The target was a dinitrogenase iron-molybdenum cofactor biosynthesis domain-containing protein from Methanosarcina.

Target sequence: MDTECTILNEVAKQSSETFKVAVTSKNGKLVDQHFGQTTDFMIFEITGGDYKFLETRSTKKYCNGGNELNNGYHRRKEAIETISDCDALLSMKIGLGAQKKLGEFGIDCVEYCYTVERGLKYLQIMRSKKSEKN

Starting minibinder sequence: QRILKKELKMTLEANGNKVDAKLSAYRDEDDGEIYDYVELELTHKGEYHSFYAIEENYDALREVLEDILGDEEAVEIIMEAIKSLQ

This is the structural model for those sequences.
Amino acid sequence: MDTECTILNEVAKQSSETFKVAVTSKNGKLVDQHFGQTTDFMIFEITGGDYKFLETRSTKKYCNGGNELNNGYHRRKEAIETISDCDALLSMKIGLGAQKKLGEFGIDCVEYCYTVERGLKYLQIMRSKKSEKN
Amino acid sequence: QRILKKELKMTLEANGNKVDAKLSAYRDEDDGEIYDYVELELTHKGEYHSFYAIEENYDALREVLEDILGDEEAVEIIMEAIKSLQ
Repeated sequence: MDTECTILNEVAKQSSETFKVAVTSKNGKLVDQHFGQTTDFMIFEITGGDYKFLETRSTKKYCNGGNELNNGYHRRKEAIETISDCDALLSMKIGLGAQKKLGEFGIDCVEYCYTVERGLKYLQIMRSKKSEKN
Repeated sequence: QRILKKELKMTLEANGNKVDAKLSAYRDEDDGEIYDYVELELTHKGEYHSFYAIEENYDALREVLEDILGDEEAVEIIMEAIKSLQ
């Protein structure tokens, strides 16, 4: 009964329940990329008990045409901007500096090295527990 | 900026289908941190798949490869090759 058929409070809570997850994966099967080195992010949307793939986003490769070829700060900045609308990041490795910066943008960082499917389910469960804690 | 350390190419069969695999061991750097991994690229039934492998994800990678190839022996051969390049 209190699960979701209801009042504005549940709708307000549910309006944040649809959330975007960026996943660093080469093909959507395994979470196998490092946040600091990947050029692509797979974007998923979680709604209630389901998830769906939305799109793949690529960071700008300014090392080919820009002047910031060897600066990890600029690569991290571009990566964060690429996923700035996401609520969470699921990645095999996320450097501590990147985790702090992503947290400043409200992005929950999850280091994960199993399948994408399990990772998305894990994240859904963890965010549900966080929401119940009040 | 990543450094290729070793490379291995192999061809094998999985359930009667050809599998071409290329394994590349890299050393890479991010924000002053050094890390090593193996990139696995394989072609099976005309489909390309690629993965980064580190010891922490070997079990997950094995599971995914079993789903792709449907042949535990082929998967184990690939996993042993990955381990040999670490």

All structures and changes in binding described here were computed predictions, and none was measured.

Candidate 1 changed the binder's tyrosine 52 to phenylalanine, aspartate 59 to serine and glutamate 63 to glutamine. Tyr52 had rested against target Lys26, Asp32 and Gln33, Asp59 had made no lasting contact, and Glu63 had formed a salt bridge with target Arg118. The candidate scored below the starting design, which remained the baseline. Phe52 kept a backbone hydrogen bond to Asp32 but traded Lys26 for target Met92, Ser59 grazed target Tyr114, and Gln63 lost touch with the target. Binder Glu29 also lost its backbone hydrogen bond to target Gln37. Any of these losses may have contributed.

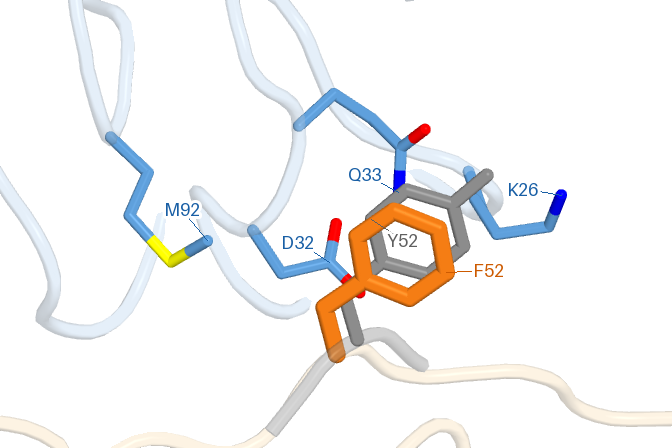
Tyrosine 52 to phenylalanine beside target Lys26, Asp32, Gln33 and Met92, with the old side chain gray, the new one orange and target residues blue. Dashes in these pictures mark polar contacts in a single prediction; only those that persist from model to model count as bonds in the text.

Candidate 2 carried one mutation, alanine 60 to glycine, in the binder's first helix, where the alanine had sat against target Tyr114. It scored above the baseline and replaced it. Gly60 lightly touched target Leu30, Tyr114 and Thr115, and the neighbouring binder Asp59 now lay against Tyr114. Glycine usually destabilizes a helix, but removing the methyl group may have let this one settle more closely on the target.

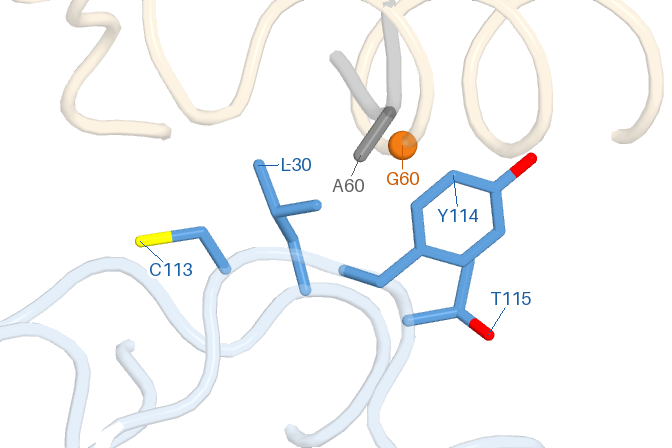
Alanine 60 to glycine, with target Leu30, Cys113, Tyr114 and Thr115.

Candidate 3 combined glutamine 1 to glycine, glutamate 29 to aspartate and histidine 49 to aspartate. Gln1 had brushed target Cys63 and Glu68, Glu29 had hydrogen-bonded through the backbone to target Gln37, and His49 had skimmed target Asn27 and Lys29. The result was about level with the baseline, which was retained. Gly1 made no lasting contact, Asp29 preserved the backbone bond, and Asp49 gained a hydrogen bond to Asn27 and a salt bridge with Lys29. These polar gains may have been offset by the other mutations or by the cost of shedding water.

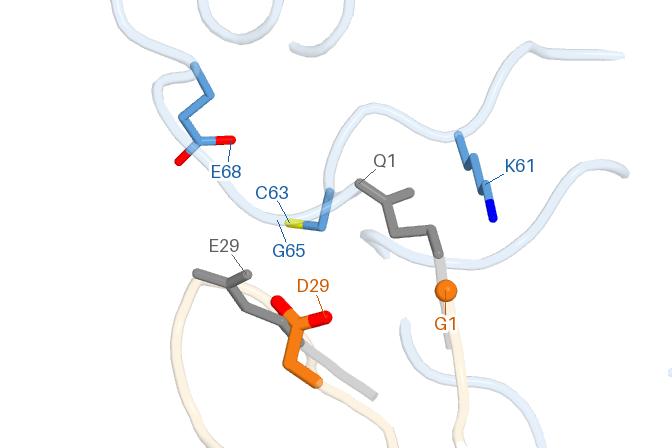
Glutamate 29 to aspartate and glutamine 1 to glycine, with target Lys61, Cys63, Gly65 and Glu68.

In candidate 4, glutamate 56 to glycine removed a binder loop side chain that had leaned on target Cys113. This scored far below the baseline. Gly56 retained only a faint contact with Cys113. That seemed a small change for so large a drop, and the glutamate may also have helped maintain the loop's shape or polarity.

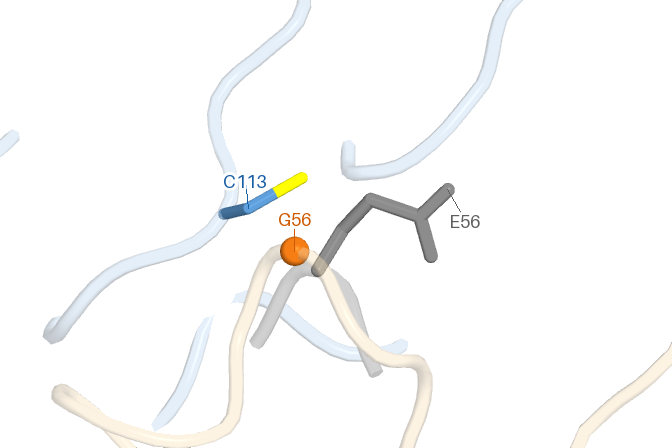
Glutamate 56 to glycine, with target Cys113.

Candidate 5 introduced aspartate 28 to asparagine, tyrosine 35 to histidine and asparagine 57 to isoleucine. The original residues had met target Gln37 (lightly), His34 and Cys113, respectively. It fell far below the baseline, and the binder could not be placed reliably on the target. Shrinking the ring against His34 or putting a branched hydrophobic residue in the loop could have been disruptive, but the effects were not separable.

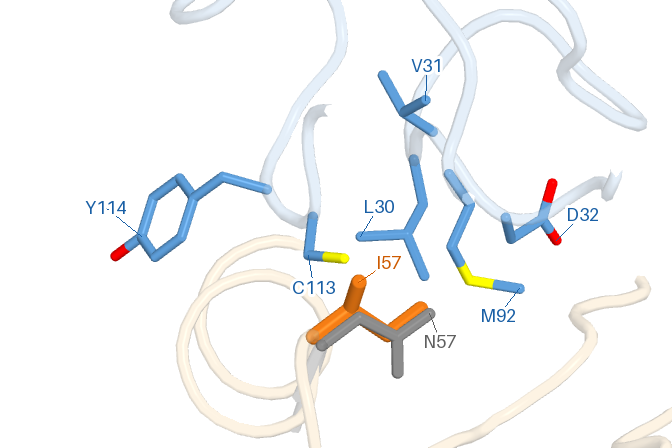
Asparagine 57 to isoleucine, laid onto the earlier design's pose, with target Leu30, Val31, Asp32, Met92, Cys113 and Tyr114.

Candidate 6 changed glutamate 56 to phenylalanine, again at the loop position facing target Cys113. It scored far below the baseline. Phe56 still pressed against Cys113, so the contacts did not explain the result. Taken with the glycine mutation, it suggested that glutamate's charge or its effect on the loop mattered more than simply filling the space.

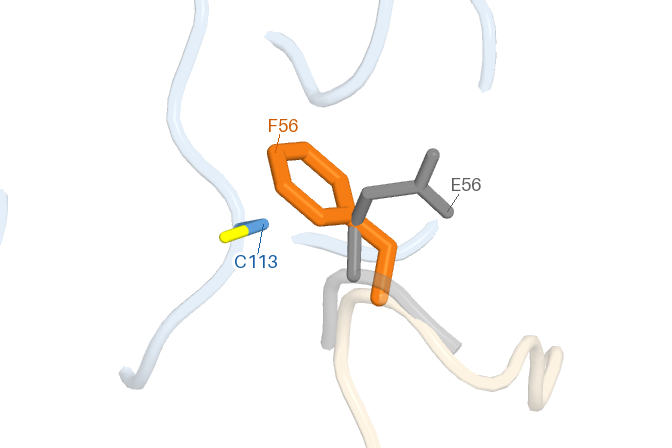
Glutamate 56 to phenylalanine, with target Cys113.

Candidate 7 paired tyrosine 35 to arginine with phenylalanine 51 to valine. These aromatic residues, on separate binder strands, had covered target His34 and Leu30, respectively. The pair scored far below the baseline and gave no dependable binding arrangement. Losing both broad ring surfaces probably undermined the interface, although neither mutation was tested alone.

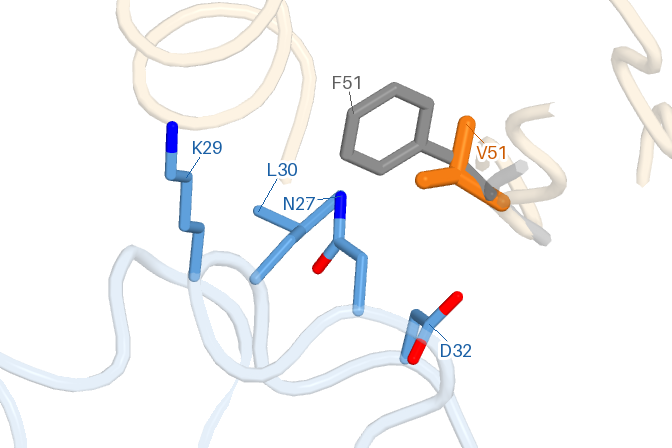
Phenylalanine 51 to valine, with target Asn27, Lys29, Leu30 and Asp32.

Candidate 8 made the mutations isoleucine 54 to threonine and leucine 61 to valine. Ile54, in a loop, had rested on target Met92, and Leu61, in the first helix, on target Leu30. Scoring above the baseline, this candidate took its place. Both smaller residues touched their partners only lightly, and binder Glu56 eased away from target Cys113. However, binder Asn57 reached Met92, Tyr35 reached target Gln37, and Asp30 formed a hydrogen bond to target His34. Less bulk may have let the surrounding residues fit better, though neither mutation could be credited alone.

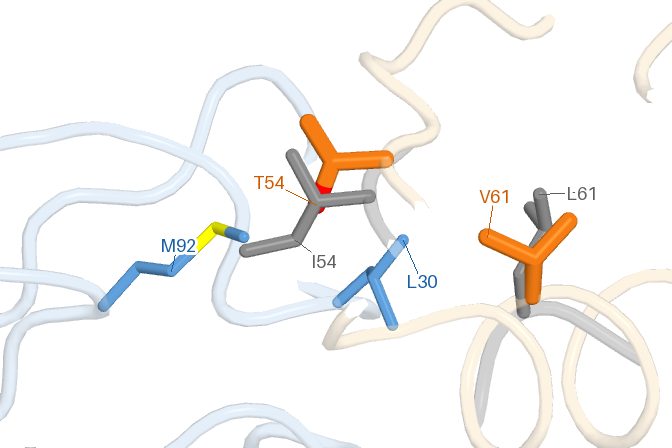
Isoleucine 54 to threonine and leucine 61 to valine, with target Leu30 and Met92.

Candidate 9 comprised aspartate 28 to glutamate, aspartate 30 to glutamate and glutamate 63 to alanine. Asp28 had grazed target Gln37, while Asp30 had hydrogen-bonded to target His34 and lain against Gly36 and Gln37. Glu63 had contacted target Thr115 and paired with Arg118. The combination scored below the baseline. Glu28 made only glancing contacts, Glu30 lost His34, and Ala63 merely skimmed target Tyr114 and Thr115. The longer acid at 30 may have been poorly placed for the hydrogen bond, and alanine was probably too short to engage the target from 63.

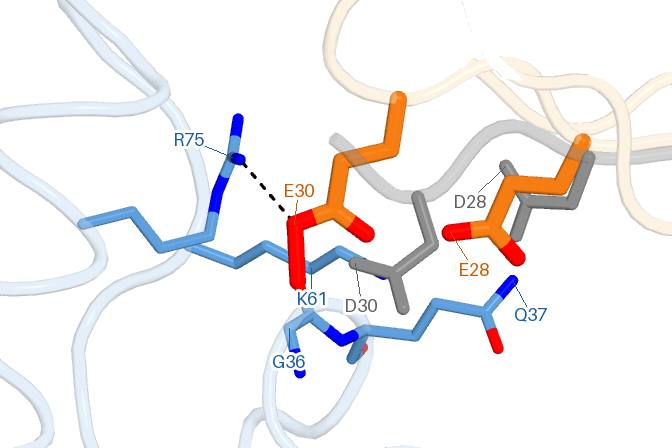
Aspartate 30 to glutamate and aspartate 28 to glutamate, with the old binder laid onto the new pose, beside target Gly36, Gln37, Lys61 and Arg75.

Candidate 10 changed histidine 49 to tryptophan, threonine 54 to tyrosine and glutamate 56 to asparagine. All had made light contacts: His49 with target Lys29, Thr54 with target Met92, and Glu56 with Met92 and Cys113. It came in below the baseline. Trp49 lay against Lys29, and Tyr54 spread over target Asp32, His34 and Met92, hydrogen-bonding to the Asp32 backbone. Asn56 kept the same light contacts, while binder Tyr35 lost target Gln37. The added contacts did not account for the decline, which may have reflected crowding at 54 or the loss of Glu56.

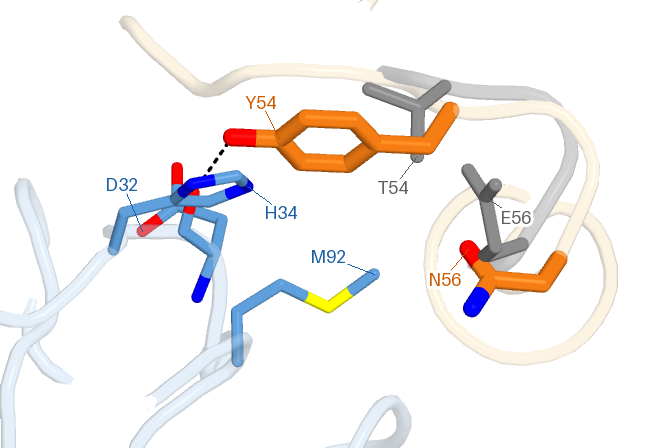
Threonine 54 to tyrosine and glutamate 56 to asparagine, with target Asp32, His34 and Met92.

In candidate 11, glutamate 29 to tyrosine accompanied glycine 60 to valine. Glu29 had made the backbone bond to target Gln37, and Gly60 had sat close to target Leu30, Cys113, Tyr114 and Thr115. This candidate scored far below the baseline, with the binder's position left uncertain. Since glycine had outscored even alanine at 60, a clash from the branched valine was plausible, though Tyr29 could have contributed.

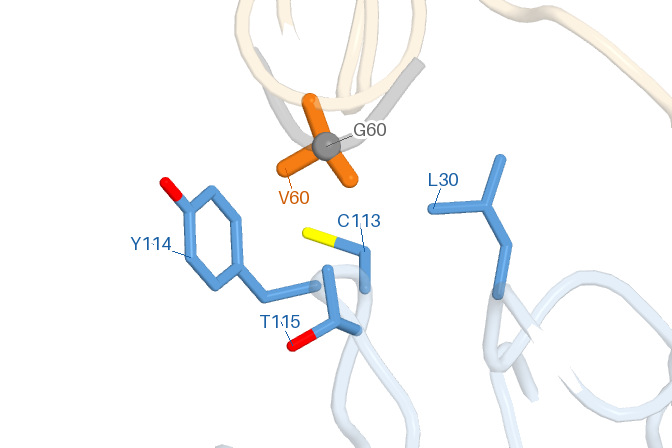
Glycine 60 to valine, with target Leu30, Cys113, Tyr114 and Thr115.

Candidate 12 combined aspartate 28 to tyrosine, asparagine 57 to serine and aspartate 59 to tyrosine. Asp28 had brushed target Gln37, Asn57 had spanned target Met92 and Cys113, and Asp59 had rested on target Tyr114. It scored far below the baseline, and the binder shifted on the target. Tyr28 met Gln37 and hydrogen-bonded to the backbone of target Gly36, Tyr59 stayed on Tyr114, and Ser57 kept only Cys113. Binder Glu29 and Asp30 lost their hold on Gln37. The new rings may have displaced a better-fitting arrangement.

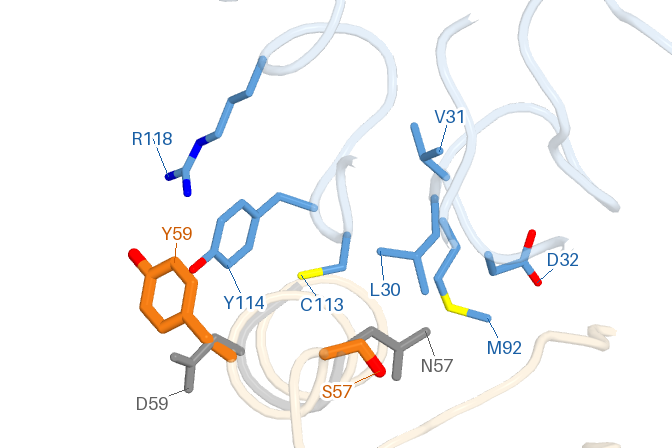
Asparagine 57 to serine and aspartate 59 to tyrosine, with target Leu30, Val31, Asp32, Met92, Cys113, Tyr114 and Arg118.

Candidate 13 carried phenylalanine 51 to tryptophan and aspartate 59 to serine, at positions that had contacted target Leu30 and Tyr114, respectively. It landed far below the baseline, without a trustworthy model of the complex. Both smaller and larger replacements of Phe51 had now accompanied this result, suggesting a close fit at Leu30, although each had come with another mutation.

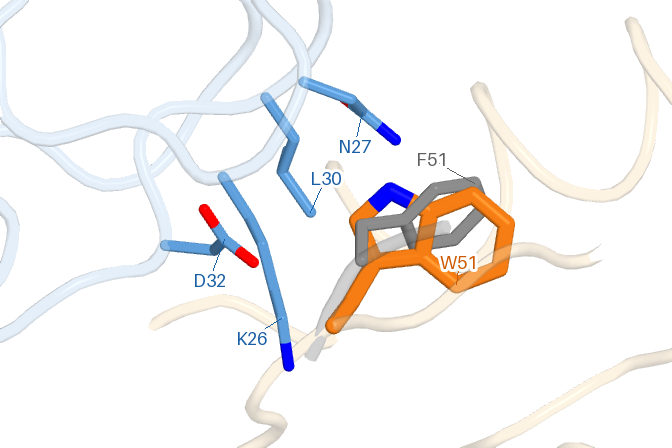
Phenylalanine 51 to tryptophan, with target Lys26, Asn27, Leu30 and Asp32.

Candidate 14 changed histidine 49 to proline in the binder's fourth strand, where the histidine had just reached target Lys29. The mutation scored far below the baseline. Pro49 made no lasting target contact, binder Asp30 left target Gly36, and a salt bridge between binder Glu33 and target Lys93 disappeared. Proline lacks a backbone amide hydrogen and restricts the chain, so it probably distorted the strand carrying Ser50, Phe51 and Tyr52.

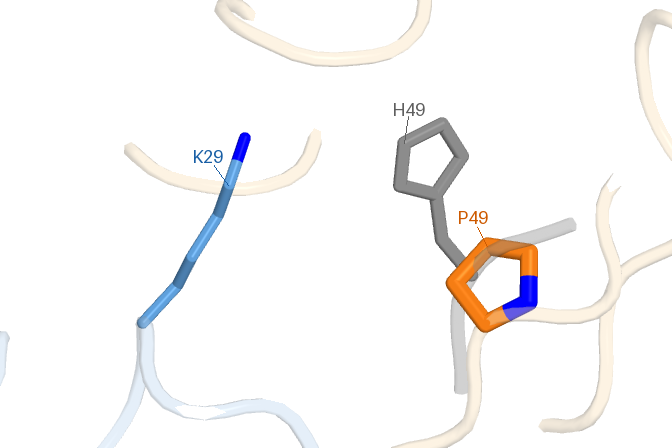
Histidine 49 to proline, with target Lys29.

Candidate 15 introduced histidine 49 to asparagine, valine 61 to leucine and glutamate 63 to arginine. His49 and Val61 had lightly touched target Lys29 and Leu30, respectively, and Glu63 had contacted target Thr115 and paired with Arg118. The candidate scored above the baseline and succeeded it. Asn49 hydrogen-bonded to target Asn27, the restored Leu61 sat firmly on Leu30, and binder Glu56 returned to target Cys113. Arg63 kept Thr115 without the salt bridge, showing that this charge pair was dispensable here. The new hydrogen bond and fuller hydrophobic contact were plausible sources of the gain, but neither was isolated.

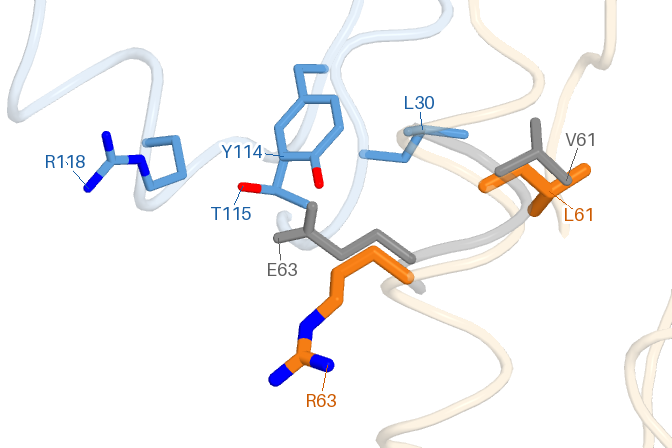
Glutamate 63 to arginine and valine 61 to leucine, with target Leu30, Tyr114, Thr115 and Arg118.

Candidate 16 tested aspartate 28 to tyrosine alone, replacing a residue that had only grazed target Gln37. It scored below the baseline. Tyr28 pressed against Gln37 and binder Asp30 gained a salt bridge with target Arg75, but Asp30 left target His34 and binder Glu29 lost its backbone bond to Gln37. That backbone bond had also vanished in candidate 12, suggesting that the ring made its own contact at its neighbours' expense.

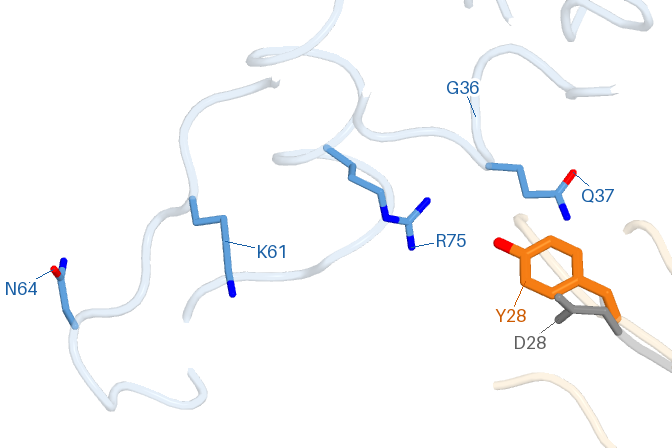
Aspartate 28 to tyrosine, with target Gly36, Gln37, Lys61, Asn64 and Arg75.

Candidate 17 changed glutamate 80 to asparagine in the binder's second helix, where the glutamate had made no lasting target contact. It scored about the same as the baseline, which was kept. Asn80 likewise stayed clear of the target, consistent with a position outside the interface.

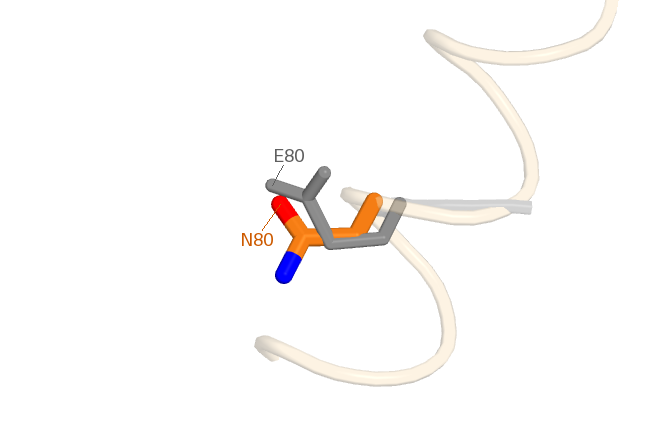
Glutamate 80 to asparagine, with no target residue near enough to be drawn.

The best design overall was candidate 15, which scored far above the starting design and had a confidently predicted interface. It retained histidine 49 to asparagine, isoleucine 54 to threonine, alanine 60 to glycine and glutamate 63 to arginine, with position 61 back at leucine.

Final sequence: QRILKKELKMTLEANGNKVDAKLSAYRDEDDGEIYDYVELELTHKGEYNSFYATEENYDGLRRVLEDILGDEEAVEIIMEAIKSLQ

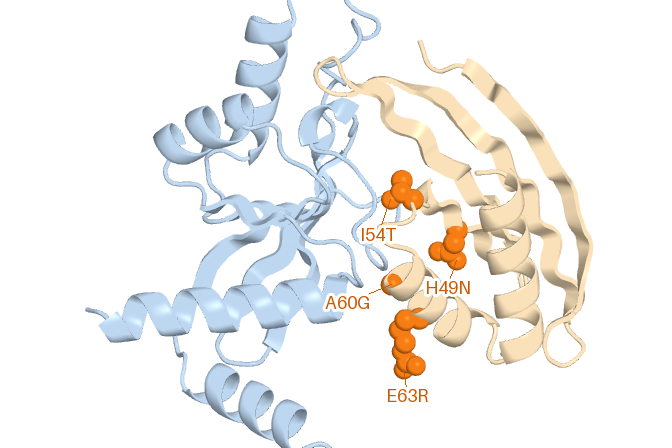
The final complex, with the target pale blue, the binder pale orange and side chains that differ from the start shown as orange spheres.

The predictions favored an interface built on the binder's fourth strand, with Ser50 and Tyr52 making backbone hydrogen bonds to target Asn27 and Asp32, and a small polar residue at 49 reaching Asn27. Target Leu30 was covered by the hydrophobic binder residues Phe51, Leu61 and Val64. Target His34 and Gln37 were served by an aromatic ring at binder position 35, a short acid at 30 and the backbone bond from 29. Binder Glu33 and Glu39 complemented target Lys93 and Lys26.

Near target Met92 and Cys113 to Thr115, the predictions favored glycine at binder position 60 and glutamate at 56, both supported by single mutations. Compact polar residues at 54 and 57 and a long side chain at 63 were supported only in combinations. The predictions disfavored proline at 49, tyrosine at 28, and glycine or phenylalanine at 56 and, less certainly, added bulk at 54 or 60 and replacement of Tyr35 or Phe51.